# Reading a nanobody's interface with THEM4

The target is the acyl-coenzyme A thioesterase THEM4 from Bacillota: MEYRITKVQNSAADCFVCGVENESGLKARFYELEDGSLGALVTFQPIHQSYPGRVHGGAITALLDEAIGRAVQIPEPDSWGVTGDLEIKFKQPVPYGVPLRLHCRLIQNKRLLFSGEGRLYLPDGTLAAVATARYRKLALSQIAEFSPDGRDWSPHPREDDPETLDLPPWA

The starting binder is a nanobody of 117 residues: QLQLVESGGGLVQAGGSMRLSCAASGFSEDMLVGWHRQAPGKQRELVAKIYRDYTDYDDSVKGRFTISRDNTKNTVYLQMNSLKVEDTAVYYCAAIEHSESGPTAYWGQGTQVTVSS

Here is the predicted structure of the unmutated complex.
């Protein structure tokens, strides 16, 4: 189904997952959706392979860890998730060089802790991986690397940012 | 089913002020409530949202609009100051509730705001 994007989330300069200047990074882009879920776009590169033709399970795990953690920013724009635990199930091999889509949601959101779920889809909509994770909250103001000097925590808008995402529904 | 009713829209002169209200049968503390607007020929856009003590605003309205919540009245407000012709739109209230099957969004029917020059 088609989900309307309400906000492009900030990206850092050097983060492995979202960093716009990290030459080894995934450069995933994260979007808040009208239903309160999180969507993301990523294209893995050959440097992220486990072996030819397949993305490393560790890279997929890093992507899902950050993506699920970012869902808390939908209700709480100033909160950051520090991973407590993560469980991932790999369902299909993941290719590099093609655009992939993520869908994430909060499951529970408590004062100091939260949990969520993330789903990685192949281009045809097949579920490739699913993860659940639990996090402790920090305020973004407690993290000095998110400086307002302009290079490191902003939306970095792109001409090709979509207005909507086509994602499989949760149920 | 949660029902949302917007009120307070109408005609206002540029530079003026207006307050919108979104009344519900009950807002839980864990609901994210937002105001969205849709101008003619444009996509619907999020204007402001509130969750407990957290607020966030679209850049186009920062410093002019204030979202607030009165839990004793089950009502969320949008105070709009220094209104511009560009703020003319239908304004919708939305509330998001989490469930086992995913998040659910409830929408009001909208209230028209018209800012005249």
């Amino acid at each position: 189904m088609e989900y309307r994007i309400t906000k492009v989330q900030n990206s850092a300069a050097d983060c492995f997952v979202c960093g716009v200047e990290n030459e080894s990074g995934l450069k995933a882009r994260f979007y808040e959706l009208e239903d309160g879920s999180l969507g993301a776009l990523v294209t893995f590169q050959p440097i992220h392979q486990s072996y030819p033709g397949r993305v490393h399970g560790g890279a997929i795990t890093a992507l899902l860890d950050e993506a699920i953690g970012r869902a808390v920013q939908i209700p709480e724009p100033d909160s950051w998730g520090v991973t407590g635990d993560l469980e991932i199930k790999f369902k299909q091999p993941v290719p590099y060089g093609v655009p992939l889509r993520l869908h994430c949601r909060l499951i529970q959101n408590k004062r100091l802790l939260f949990s969520g779920e993330g789903r990685l889809y192949l281009p045809d909509g097949t579920l490739a991986a699913v993860a659940t994770a639990r996090y402790r909250k920090l305020a973004l103001s407690q993290i000095a690397e998110f400086s307002p000097d302009g290079r490191d925590w902003s939306p970095h808008p792109r001409e090709d940012d979509p207005e909507t995402l086509d994602l499989p529904p949760w149920a | 089913q949660l029902q949302l009713v917007e009120s307070g829209g109408g005609l206002v002169q540029a530079g003026g002020s207006m307050r919108l209200s979104c009344a519900a049968s009950g807002f839980s503390e864990d609901m994210l409530v937002g105001w969205h607007r849709q101008a003619p020929g444009k996509q619907r856009e999020l204007v402001a949202k509130i969750y407990r003590d957290y607020t966030d605003y679209d850049d186009s309205v920062k410093g002019r609009f204030t979202i607030s919540r009165d839990n004793t009245k089950n009502t969320v407000y949008l105070q709009m100051n220094s209104l511009k012709v560009e703020d003319t739109a239908v304004y919708y209230c939305a509330a998001i509730e989490h469930s086992e099957s995913g998040p659910t969004a409830y929408w009001g029917q909208g209230t028209q705001v018209t800012v005249s020059s």

Residues are numbered sequentially along each chain, not by an antibody scheme. The site takes in several strands and loops of the target, including an acidic stretch at E32, E34 and D35, a helix end and loop from I74 to P77, and a strand running from R105 to N109. The binder meets these with its three CDR loops and part of its framework.

Every structure and outcome here is a computational prediction, and none is a laboratory measurement. Each round mutates the best design so far and is compared with it.

## CDR1 and CDR3

Binder S28, in CDR1, has no steady contact with the target. Is binding weaker or stronger with S28→N? Stronger, the prediction says, and the mutation is carried forward. N28 makes no steady contact either, and binder Q43 loses a hydrogen bond to target E163, so the contacts do not explain the gain.

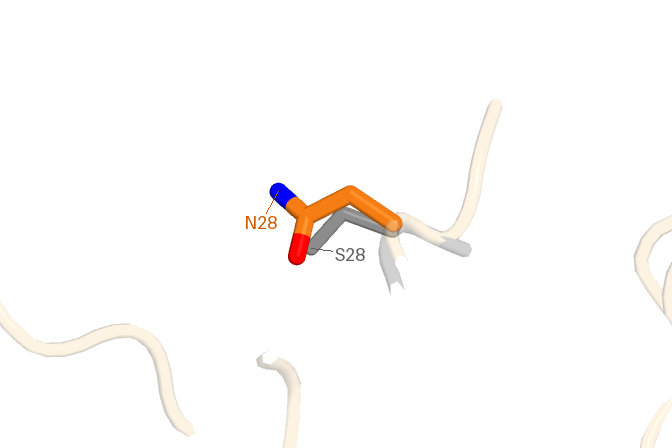
S28→N is shown with the old side chain gray and the new one orange; target residues, blue in close-ups, are too distant to appear here. In every panel, a dashed line is a polar contact in that particular model; the text goes by what most predictions agree on, which may be fewer bonds.

Now imagine changing only H98→V, where the CDR3 histidine rests against target L106. How would affinity compare? It is predicted to be roughly unchanged, so H98 stays. Valine keeps the contact with target L106 and adds I107, which suggests that a small hydrophobic side chain serves about as well as histidine.

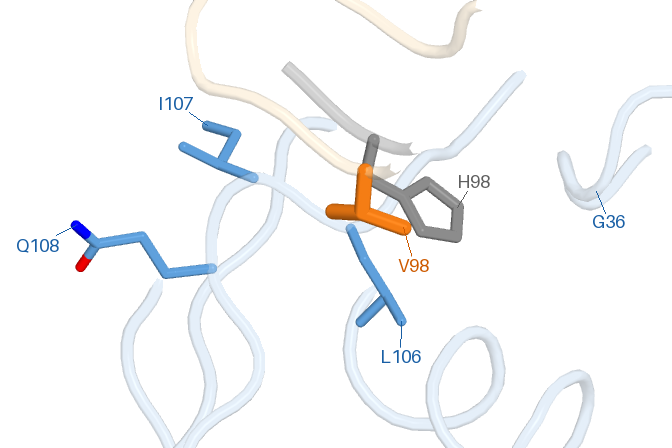
H98→V is shown beside target G36, L106, I107 and Q108.

## CDR2 and the middle of CDR3

Binder Y54 lies against target E76 and P77, while binder S101 grazes target R105 and W170, and binder G102 grazes that same arginine. What would you anticipate from Y54→R/S101→G/G102→D? Predicted binding declines, and the set is dropped.

Binder R54 forms salt bridges with target E76 and D78. In CDR3, the G101 backbone hydrogen-bonds to target R105 and D102 meets target A171, but P103 loses target D35. The attractive new pairings apparently fail to cover the cost, which cannot be assigned to any one mutation.

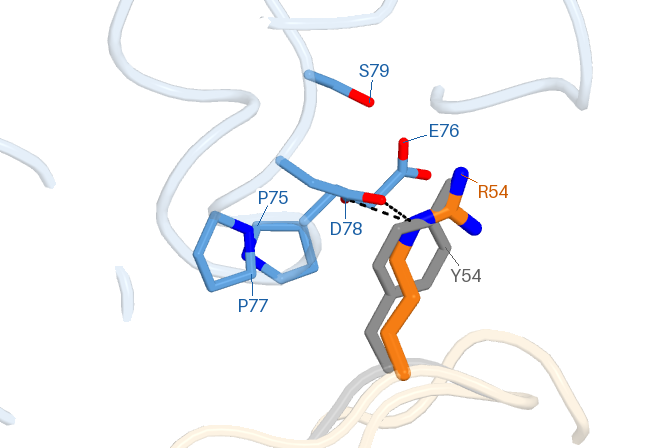
Y54→R is shown against the target segment from P75 to S79.

Binder D56 forms a salt bridge with target K7 and leans on target P77. True or false: D56→E would outperform the best design so far? False: it is predicted to do far worse, and the binder cannot be placed with confidence. Glutamate keeps the charge but is one carbon longer, so the position probably depends on reach as well as charge.

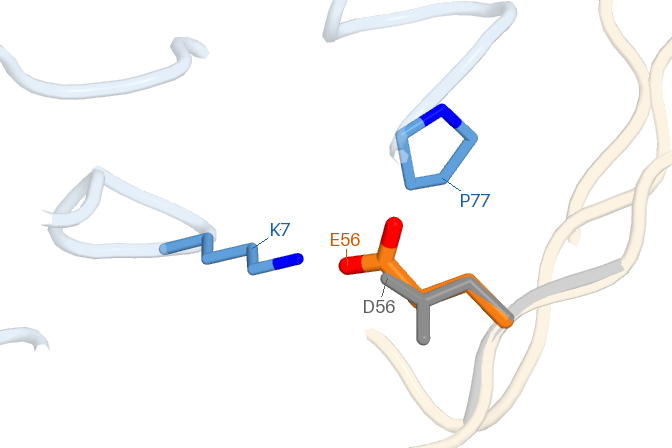
D56→E is laid onto the earlier design's pose, near target K7 and P77.

Return to binder Y54, whose ring lies against target E76 and P77. Weaker or stronger with Y54→S alone? Stronger in the model, so S54 joins N28 in the best design so far. Serine trades the ring's packing for a hydrogen bond to the backbone of target P75. A small polar residue may simply fit more easily beside this proline-containing loop.

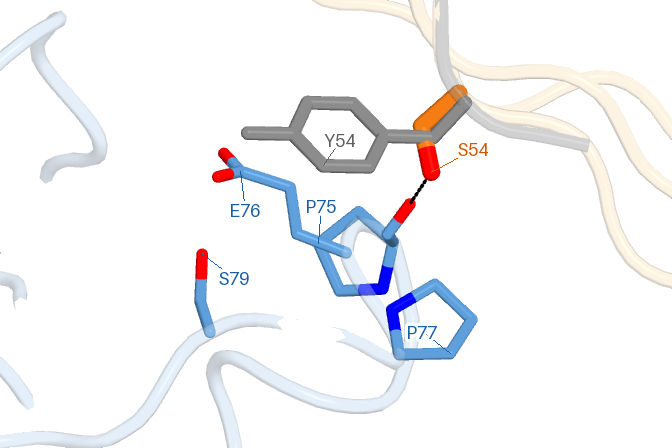
Y54→S is shown with target P75, E76, P77 and S79.

In CDR3, the E100 backbone hydrogen-bonds to target R105, S101 brushes target R105, W170 and A171, and P103 sits against target D35, R105 and W170. How would affinity compare in a version carrying E100→G/S101→T/P103→A? It is predicted to be much lower, with no reliable binding arrangement, and the set is discarded. Adding a glycine while removing a proline could loosen the loop, though this round cannot separate the mutations.

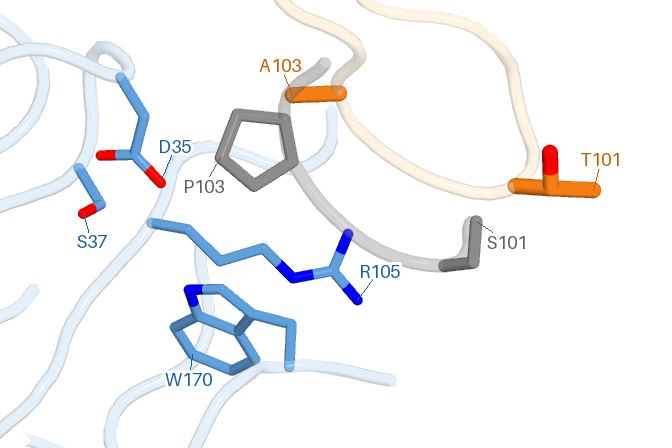
P103→A and S101→T are laid onto the earlier design's pose, near target D35, S37, R105 and W170.

Binder K49 makes a salt bridge with target E32 and a hydrogen bond to the backbone of target I74. If you tried K49→Y, what would you expect? The prediction is a steep decline, and the complex becomes too uncertain to read contacts from. Tyrosine lacks the flexible chain and positive tip that likely let lysine serve both partners, and K49 stays.

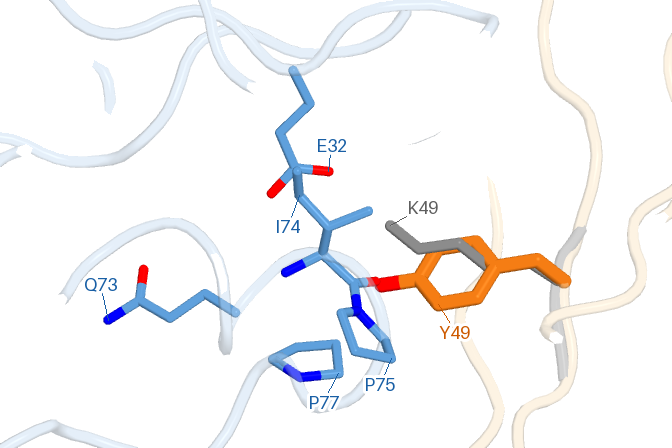
K49→Y is overlaid on the earlier design's pose, with target E32, Q73, I74, P75 and P77.

Consider binder D56 again, paired with target K7 and touching target P77. True or false: D56→L would bind better? False, since modelled binding is far weaker. Leucine still touches target P77, but the salt bridge is gone, as is the hydrogen bond from binder S54 to target P75. Taken with the glutamate result, this suggests a need for a side chain that is both short and negative.

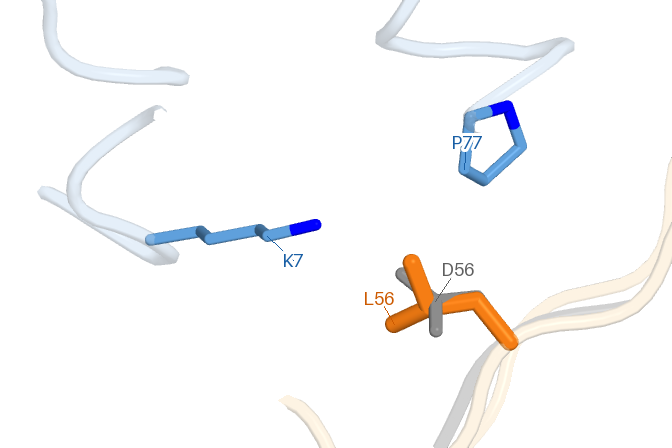
D56→L is shown next to target K7 and P77.

Binder E100 contacts target R105 through a backbone hydrogen bond. Does E100→W make binding weaker or stronger? Much weaker, by prediction, and no dependable pose emerges, so E100 remains. Tryptophan could in principle offer the same backbone bond, so the likelier trouble is its bulk or the loss of a negative charge near the target arginine.

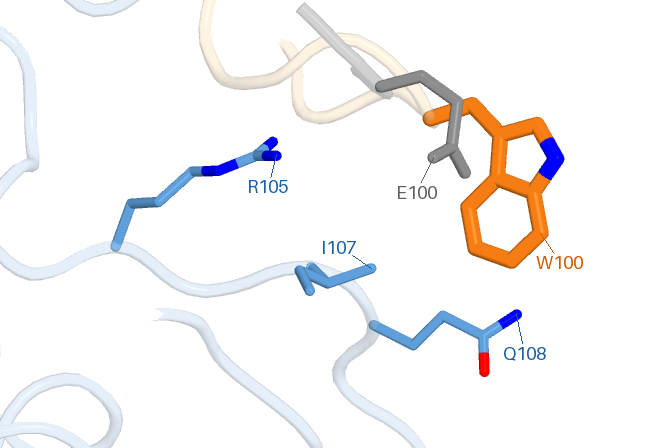
E100→W is overlaid on the earlier design's pose, beside target R105, I107 and Q108.

Picture a binder that differs only by S54→T, at the serine that hydrogen-bonds to the backbone of target P75. Where would its affinity fall? Computed affinity is comparable, and S54 is retained. Threonine only skims target P75, E76 and P77, while binder A105 gains contact with target D35. Since the hydrogen bond goes at no clear cost, serine's advantage over tyrosine may owe more to small size than to that bond.

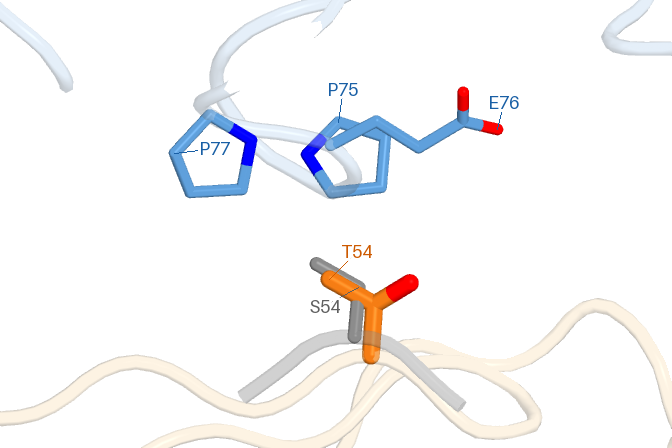
S54→T is shown alongside target P75, E76 and P77.

## CDR3 beside the target's C-terminal tail

Binder P103 nestles against target D35, R105 and W170. What outcome would you anticipate for P103→E? A large drop in predicted binding, with no trustworthy placement on the target, so proline stays. Glutamate might pair with target R105, but it would also bring a like charge toward target D35 and remove the ring that restrains the backbone. Either could contribute to the loss.

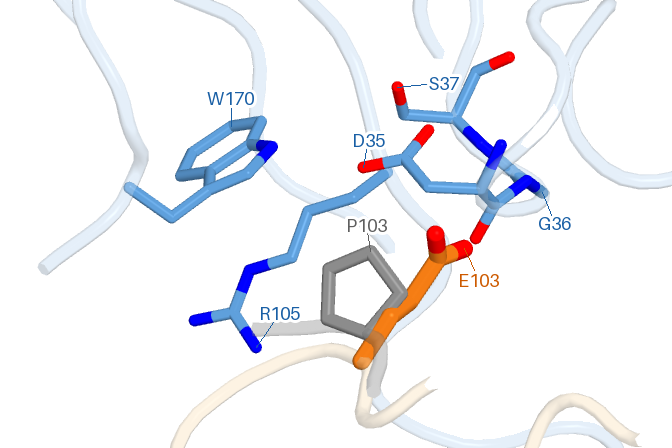
P103→E is laid onto the earlier design's pose, among target D35, G36, S37, R105 and W170.

Binder V33 has no steady target contact, binder S101 lightly touches target R105 and the tail, and binder P103 packs as just described. True or false: V33→M/S101→T/P103→A would beat the best design so far? False: it is predicted to fall far short, and is set aside.

M33 and T101 behave much like the residues they replace. Binder A103, however, only grazes target D35, and binder S54 loses its bond to target P75. The missing proline is a plausible cause, although its effect is not isolated here.

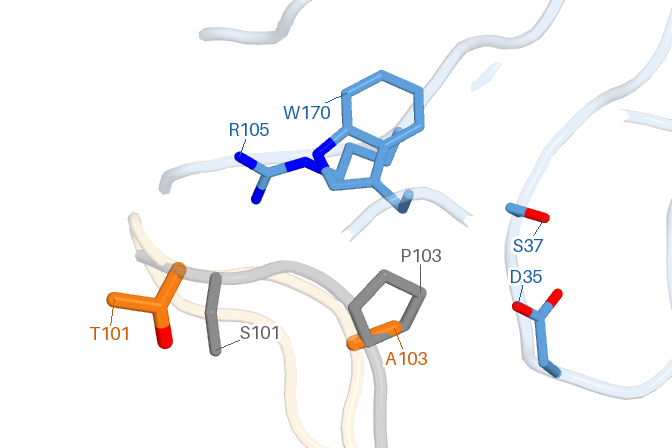
P103→A and S101→T are shown with target D35, S37, R105 and W170.

Take binder S101 by itself, with its faint contacts to target R105, W170 and A171. Weaker or stronger with S101→W? Far weaker in the prediction, so serine is kept. Tryptophan settles against target A171 alone, at the very end of the chain. That contact probably offers little, and so large a ring may disturb how CDR3 sits.

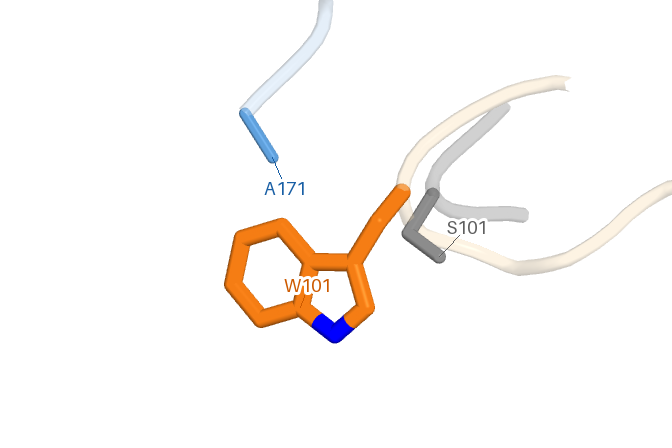
S101→W is shown next to target A171.

## Across the three CDRs

Binder D30 just reaches target N109, binder D56 pairs with target K7, and the backbone of binder S99 hydrogen-bonds to target R105. How would a version with D30→Y/D56→Q/S99→E compare? Its predicted affinity is lower, and it is not kept.

In the binder, Y30 finds no steady partner, E99 preserves the backbone bond, and Q56 touches target P77 without making the salt bridge. Losing that bridge is a reasonable explanation, but the other mutations may add to the damage or soften it.

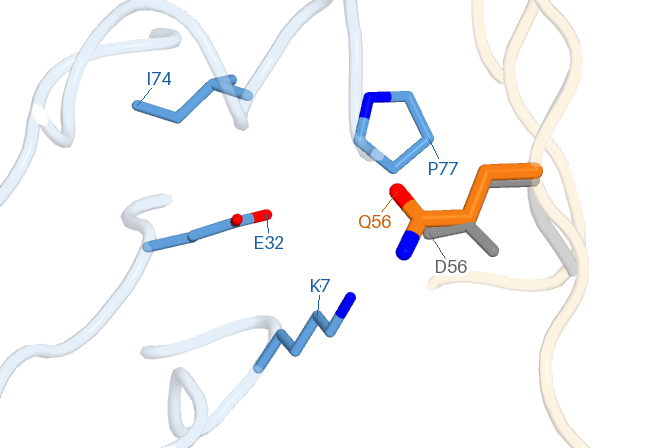
D56→Q is shown with target K7, E32, I74 and P77.

In CDR3, I96 lies against target D35 and G36, H98 rests on target L106, and A105 scarcely meets target D35. What would you expect from I96→V/H98→Y/A105→L? An improvement in predicted binding, and all three are carried forward.

Binder V96 keeps the isoleucine's contacts. Binder Y98 hydrogen-bonds to the backbone of target G36 and packs against target G36, P75 and L106. Binder L105 covers target E34 and D35, and framework H36 also gains contact with target E34, though binder P103 loses target W170. The larger side chains plausibly fill spare room, with tyrosine adding a hydroxyl that the earlier valine at 98 lacks. Still, the credit belongs to the set.

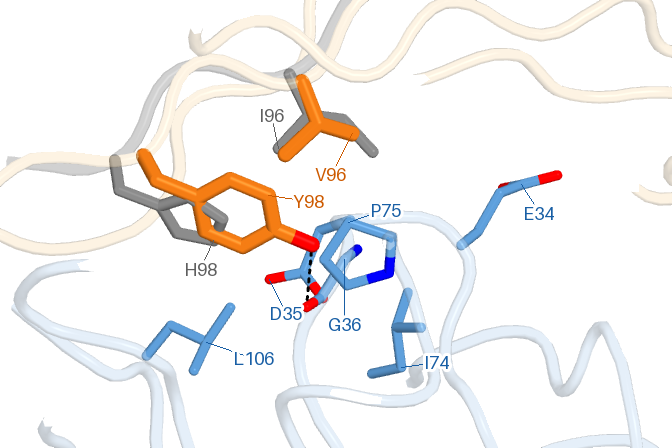
H98→Y and I96→V are shown with target E34, D35, G36, I74, P75 and L106.

In this design, binder L32 packs against target I74 and P75, binder S54 now only brushes target P75 to P77, and binder P103 rests on target D35 and R105. True or false: L32→N/S54→R/P103→V would outperform it? False: predicted binding is far worse, and the set is rejected.

Binder N32 loses target I74, binder V103 loses target D35, and framework H36 parts from target E34. Binder R54 again forms salt bridges with target E76 and D78. The lost packing may outweigh them, or arginine may itself be too large here; it is never tested alone.

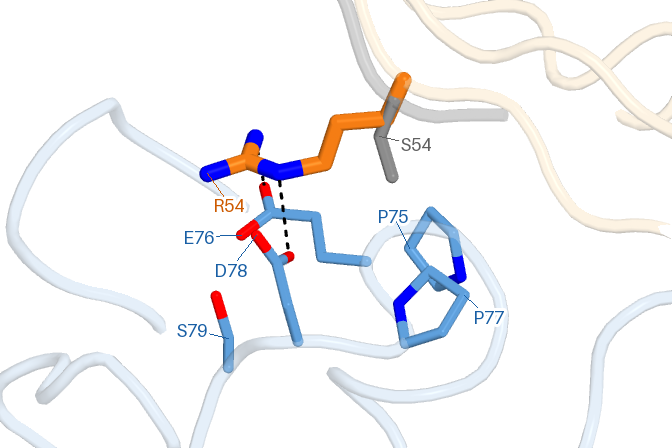
S54→R is shown against target P75, E76, P77, D78 and S79.

## The whole interface

The best design overall carries S28→N/Y54→S/I96→V/H98→Y/A105→L. It is predicted to bind far better than the start, with a confidently modelled interface.

Its sequence is: QLQLVESGGGLVQAGGSMRLSCAASGFNEDMLVGWHRQAPGKQRELVAKIYRDSTDYDDSVKGRFTISRDNTKNTVYLQMNSLKVEDTAVYYCAAVEYSESGPTLYWGQGTQVTVSS

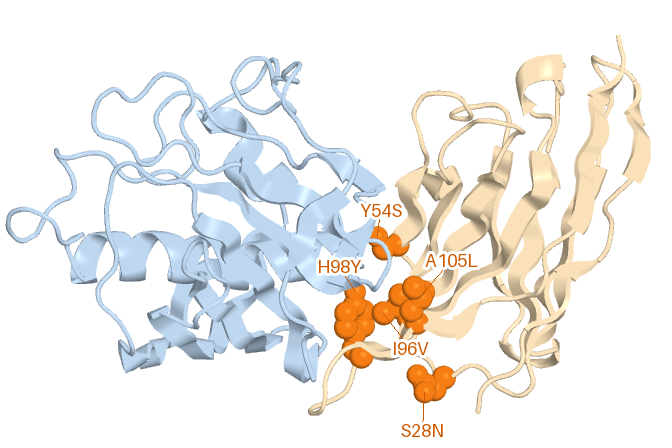
The whole final complex shows the target in pale blue and the binder in pale orange, with side chains that differ from the start as orange spheres.

So what does this target want from a binder? In CDR2, the predictions favor two well-fitted charges: lysine at 49 for target E32 and the I74 backbone, and aspartate at 56 for target K7. Between them, position 54 does best with a small polar side chain, serine or threonine.

In CDR3, they favor V96, Y98 and L105 together, covering the target from E34 to G36 and reaching its P75 and L106. They also favor keeping glutamate at 100, a small serine at 101 and proline at 103, with the backbone at 99 and 100 bonded to target R105. In CDR1, L32 supplies hydrophobic packing against target I74 and P75, and N28 is preferred for reasons the contacts do not reveal. Binder Y51, R52 and the framework contacts with target R4, T6 and E34 complete the interface, but these positions are untested.

The predictions argue against lengthening or neutralizing binder D56, trading K49 for an aromatic ring, placing tryptophan at 100 or 101, and giving up P103. They also caution against judging a variant by its new salt bridges, which can appear even as the modelled fit as a whole gets worse.